# A nanobody on the helical face of a stress-response barrel protein

The surface covered by this nanobody was a largely helical face of a stress-response A/B barrel domain-containing protein from Micrococcaceae. It offered a patch of nonpolar side chains bordered by polar and charged ones. Nothing here was measured: the structures were predicted, and every verdict on binding was inferred from them.

Target: MFYQLVSFTFPEDITSEARTSFEDALRSLPGKIPELEDVRVIRAFDDVNVTGYVSVFASEEDYQRYLEHPDHAPIGVLAESVCSRIRRLLLDDDRPSILASGQQDEQLSQLA

Starting nanobody: EVQLVESGGGLVQAGGSLRLSCVASGIISSNNVMAWYRQPPGNERDWVATILVDNTAYADSVKGRFTVSRDNAKNTLYLQMNSLEPEDTATYYCWDFFTSIWGQGTLVTVSS

Residues are numbered sequentially along each chain, without an antibody numbering scheme. All mutations were in the binder, and each mutant was built on and compared with the current lead, the best design up to that point.

At the start, the binder's framework residue Y37 hydrogen-bonded to the backbone of target P70, while W47 lay against target P74 and V77. The three binding loops, CDR1 to CDR3, supplied the other contacts.

## 1. N32->T, A57->I and W95->L

With these three mutations, predicted binding was greatly weakened. N32 in CDR1 had hydrogen-bonded to target E17, A57 in CDR2 had rested on target V77 and L78, and W95 in CDR3 had lain against target D71. The mutant could not be placed reliably on the target. Crowding by isoleucine or loss of the large tryptophan ring may have contributed, but the effects could not be separated.

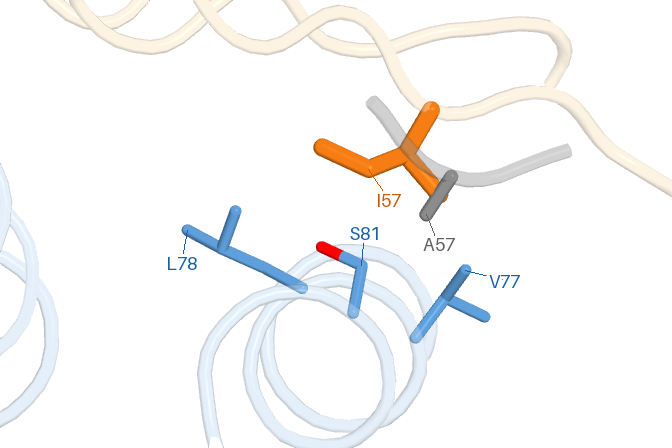
A57->I beside target V77, L78 and S81, with the old side chain gray, the new one orange and target residues blue. Only one of the repeated predictions is pictured each time, with dashes for its possible hydrogen bonds; the text follows the consensus of the predictions, so the two can differ.

## 2. A57->I, F97->Y and F98->Q

This variant was predicted to bind far less strongly than the current lead. In CDR3, F97 had contacted target A25, L29, K32 and I75, with a backbone hydrogen bond to K32, and F98 had covered target D24, A25 and S28. No dependable pose emerged. Both positions had become more polar, although isoleucine at 57, shared with the previous mutant, was also a suspect.

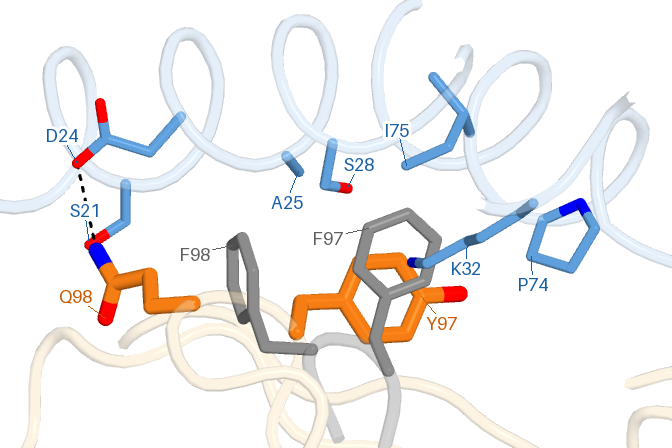
F97->Y and F98->Q among target residues including D24, A25, S28, K32 and I75.

## 3. S100->D

S100->D made little difference to predicted binding, and it was not kept. The CDR3 serine had hydrogen-bonded to target K32. An aspartate might have paired with that lysine, but it lay near the like charge of target D71, which perhaps offset any attraction.

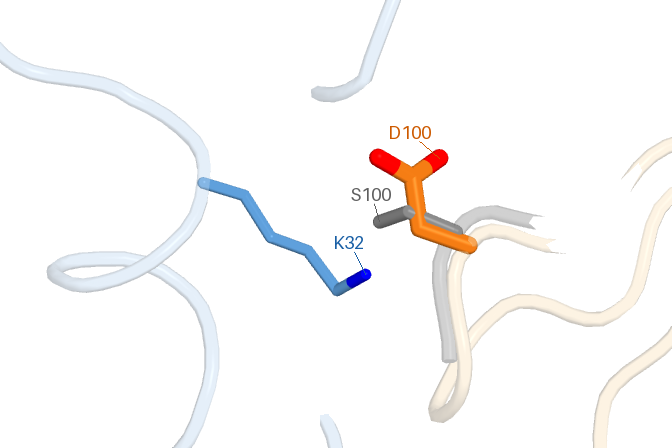
S100->D beside target K32.

## 4. L52->A

For L52->A, the computed binding call was a steep decline. This CDR2 leucine had nestled against target A18, S21, F22 and L78, and without it the pose became uncertain. In the starting arrangement, a methyl group apparently could not replace the leucine's nonpolar surface.

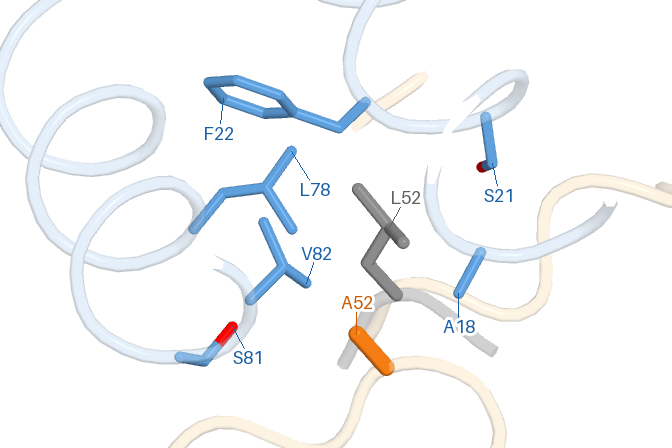
L52->A with target A18, S21, F22, L78, S81 and V82.

## 5. L52->F, F98->L and S100->N

Assessed against the target, this variant was expected to bind much more weakly than the current lead. It had no trustworthy pose. A rigid ring may have fitted poorly where L52 had met target F22 and L78, but the residues facing target A25 and K32 had changed too.

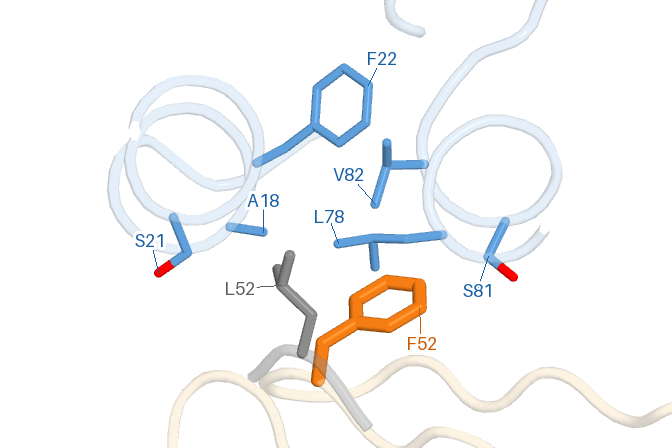
L52->F with target A18, S21, F22, L78, S81 and V82.

## 6. V53->I, F97->K and F98->L

These mutations made modelled binding far weaker. V53 in CDR2 had touched target E17 and A18, and the new contacts could not be established. Isoleucine was a conservative change, whereas lysine put a positive charge at a position that had faced nonpolar residues and target K32. That was a plausible liability, though it was not tested alone.

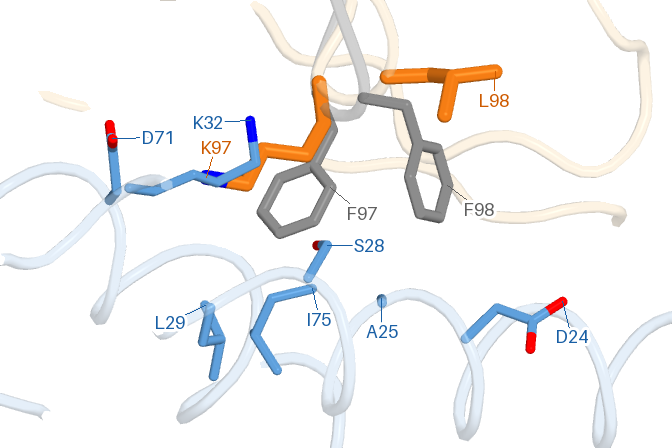
F97->K and F98->L, laid onto the earlier design's pose, near target A25, S28, L29, K32, D71 and I75.

## 7. V53->F, T56->V and F98->Y

Here predicted binding was weakened relative to the current lead. T56 in CDR2 had only grazed target L78 and S81, while V53 and F98 had made firmer contacts around target A18 and A25, respectively. With no reliable pose for the mutant, the contacts did not explain the loss.

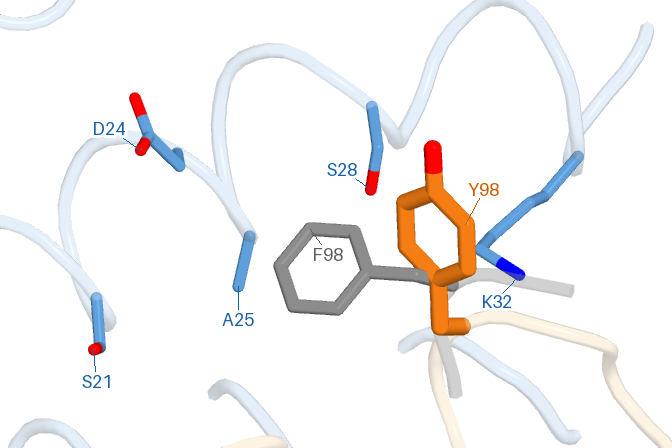
F98->Y with target S21, D24, A25, S28 and K32.

## 8. N31->D

The N31->D variant was predicted to bind about as strongly as the current lead, and was set aside. N31 in CDR1 had no consistent partner, whereas D31 rested against target S21 and formed a backbone hydrogen bond with it. An added contact thus did not guarantee a gain.

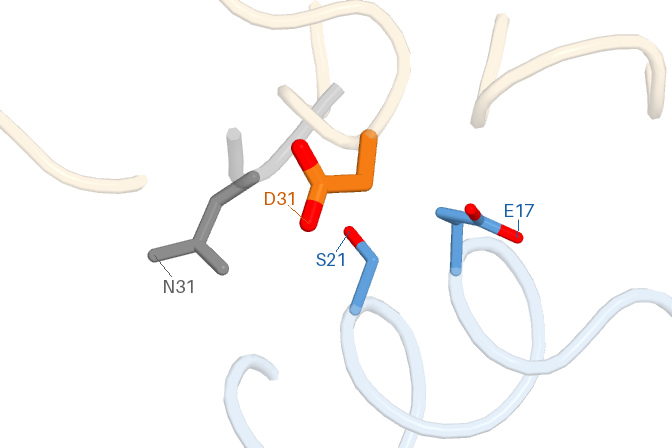
N31->D near target E17 and S21, with the old binder laid onto the new pose.

## 9. N55->K

N55->K made predicted binding stronger, and this mutant became the current lead. Both the old and the new CDR2 side chain lay against target V82, so the contacts did not explain the gain. Lysine's longer hydrocarbon stem may have suited the valine, or its charge the acidic target as a whole.

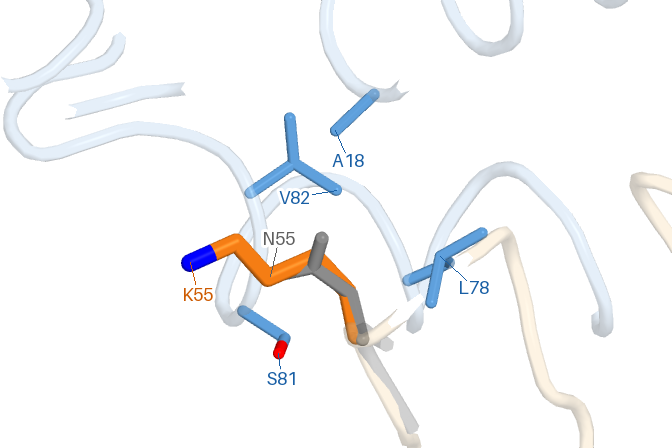
N55->K with target A18, L78, S81 and V82.

## 10. N32->S, V53->A and S100->D

For this combination, computed binding was weakened. In the current lead, N32 had hydrogen-bonded to target S21, but serine found no regular partner. A53 kept contact with target A18 while losing E17, and D100 only brushed target K32. A new backbone hydrogen bond between binder N31 and target S21 apparently did not compensate.

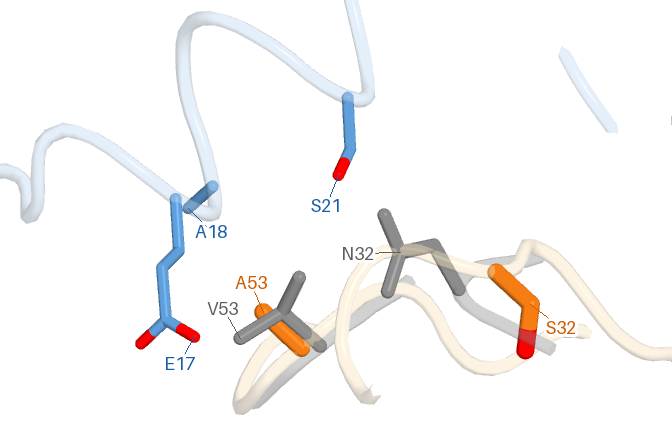
V53->A and N32->S with target E17, A18 and S21.

## 11. N32->I, V33->I, L52->G and F98->Q

This variant was expected to bind less strongly than the current lead. I32 lost the hydrogen bond to target S21, and G52 retained only a faint contact with target L78. Q98 exchanged the phenylalanine's packing for a backbone hydrogen bond to target K32.

There were gains: I33 in CDR1 reached target I75 and L78, and binder D54 and S100 hydrogen-bonded to target T15 and D71, respectively. However, binder Y37 released target P70, and W47 and T50 left target P74. Losing the hold on these prolines may have outweighed the additions.

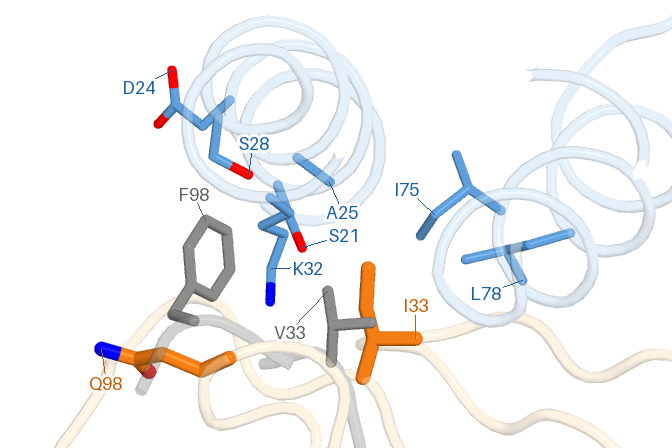
F98->Q and V33->I among target residues including S21, A25, K32, I75 and L78.

## 12. L52->A, A57->G and F97->L

Together these mutations made predicted binding much weaker, and left the pose unresolved. All three trimmed nonpolar side chains, the first two near target L78 and the third near target A25 and I75. Probably too little packing remained to support the existing arrangement.

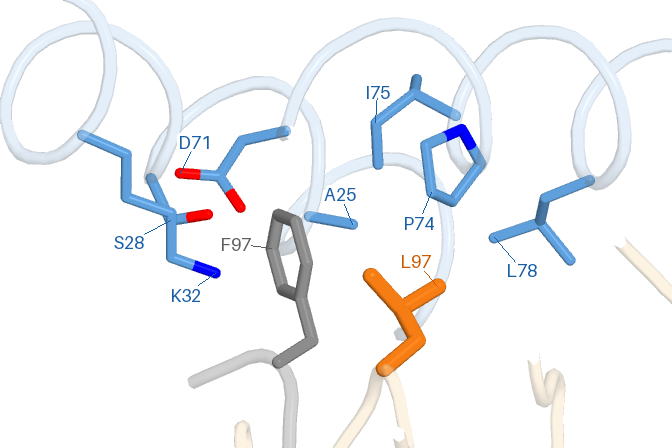
F97->L among target residues including A25, S28, K32, P74 and I75.

## 13. V53->Y, W95->R, F97->L and S100->D

Predicted binding improved, and all four mutations passed into the current lead. R95 formed a salt bridge with target D71, where tryptophan had simply packed against D71 and P74, although it also approached the positive target K32. Y53 maintained contact with target E17 and A18. L97 kept the backbone hydrogen bond to target K32 but lost the ring's packing, and D100 scarcely reached that lysine.

Elsewhere, binder Y37 switched its hydrogen bond from target P70 to D71, T50 bonded to the backbone of target P74, and N31 gained a backbone bond with target S21, while F98 left target S28. The salt bridge was an attractive explanation, but no mutant isolated it.

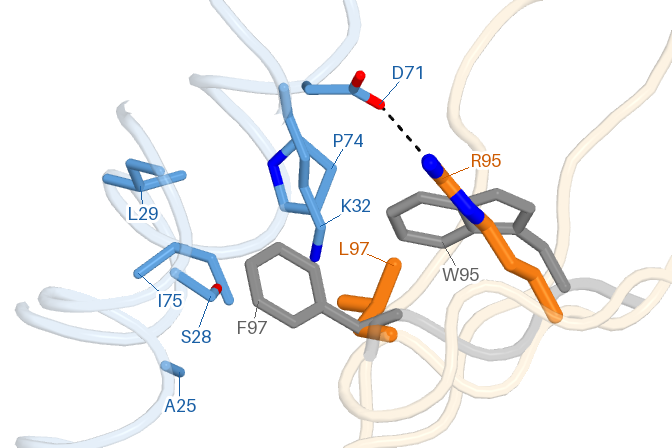
F97->L and W95->R among target residues including A25, K32, D71, P74 and I75.

## 14. L52->A, D54->T and A57->G

This variant was predicted to bind far more strongly, and became the current lead. The pose shifted. A52 now sat against target V77 and L78, with a backbone hydrogen bond to S81. G57 only skimmed target V77, and T54 lightly touched target S81, where D54 had lacked a consistent partner.

Binder Y37 regained its backbone partner, target P70, and joined W47 in packing on that proline. The hydrogen bonds that Y37, T50 and N31 had gained in mutant 13 disappeared.

L52->A had fared badly both alone and in mutant 12, which also carried A57->G. Small residues at these positions seemingly let CDR2 settle against the helix only with support from T54, the mutations inherited from mutant 13, or both.

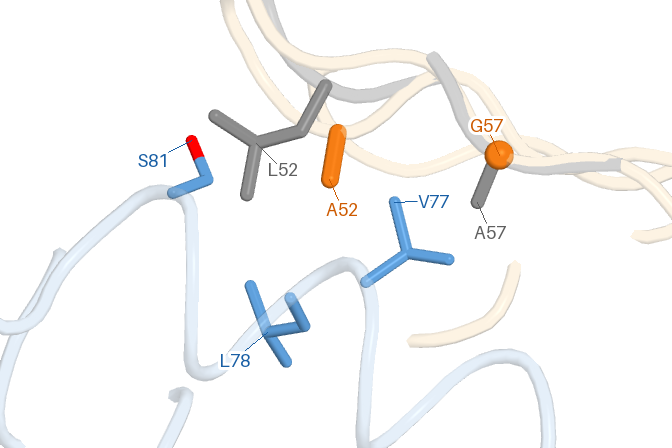
L52->A and A57->G near target V77, L78 and S81, with the old binder laid onto the new pose.

## 15. Y53->F, T54->S, K55->R and F98->N

These mutations made modelled binding far weaker. In the shifted pose, K55 had lain along target V77, E80 and S81, forming a salt bridge with E80. Arginine instead hydrogen-bonded to the E80 backbone and left V77. N98 traded packing on target S21 and L78 for a hydrogen bond to S21, while S54 and A52 lost their respective touch and hydrogen bond at target S81.

F53 retained target L78 and V82 and added A18, and binder V33 reached target L78. These modest additions presumably could not repay the losses.

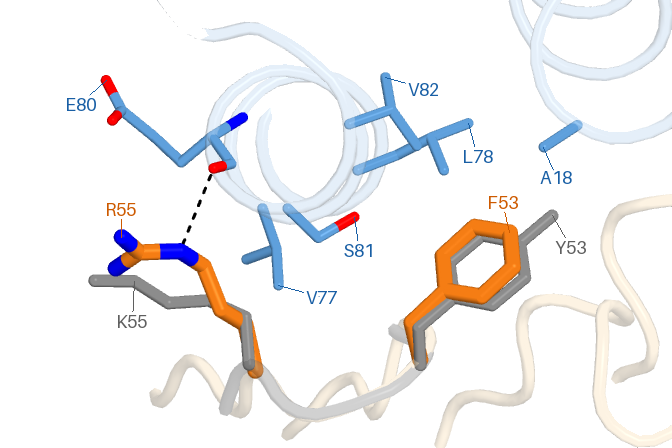
Y53->F and K55->R with target A18, V77, L78, E80, S81 and V82.

## 16. K55->R, R95->W and L97->F

Predicted binding was greatly weakened, and no reliable pose was found. The mutations replaced both residues that had bridged to target E80 and D71, and enlarged the leucine resting on target P74. W95 and F97 had served the starting design, but may not have suited the shifted pose. Arginine at 55, shared with mutant 15, could also have been responsible.

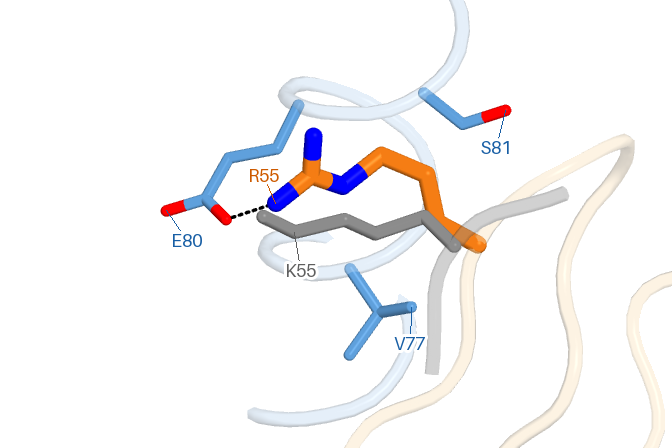
K55->R with target V77, E80 and S81.

## What the target wants from a binder

The best design was mutant 14, with a confidently modelled interface and far stronger predicted binding than the start. It carried L52->A, V53->Y, D54->T, N55->K, A57->G, W95->R, F97->L and S100->D.

Final nanobody: EVQLVESGGGLVQAGGSLRLSCVASGIISSNNVMAWYRQPPGNERDWVATIAYTKTGYADSVKGRFTVSRDNAKNTLYLQMNSLEPEDTATYYCRDLFTDIWGQGTLVTVSS

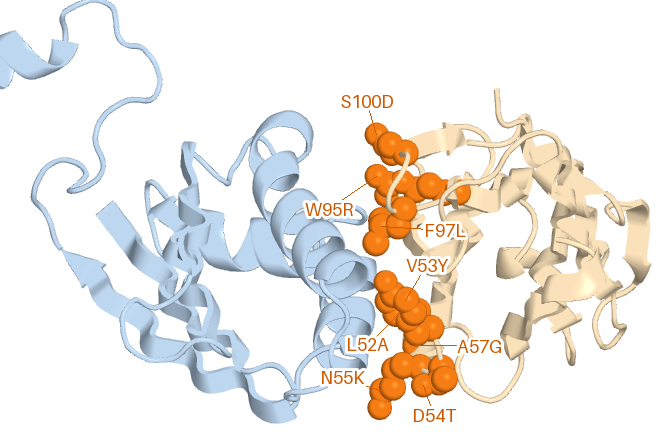
The final complex, with the target pale blue, the binder pale orange and side chains that differ from the start as orange spheres.

The predictions favored nonpolar coverage of the target from loop residue P70 along the helix to V82. The binder's aromatic Y37 and W47 held target P70, while W47, T50 and L97 covered target P74. Aromatic Y53 and F98 shared target L78, and a small A52 lay close enough for a backbone hydrogen bond to target S81, with glycine nearby at 57.

Around this patch, the predictions favored complementary charges: binder K55 with target E80, R95 with target D71, and D100, in the final pose, with target K32. Of these, only K55 had improved predicted binding as a single mutation.

They disfavored combinations containing isoleucine at 57, arginine at 55 or any replacement for F98, though none of these was tested alone. They also argued against shrinking position 52 in isolation: the starting pose appeared to need leucine there, and alanine was favored only once other changes accompanied a shift in pose.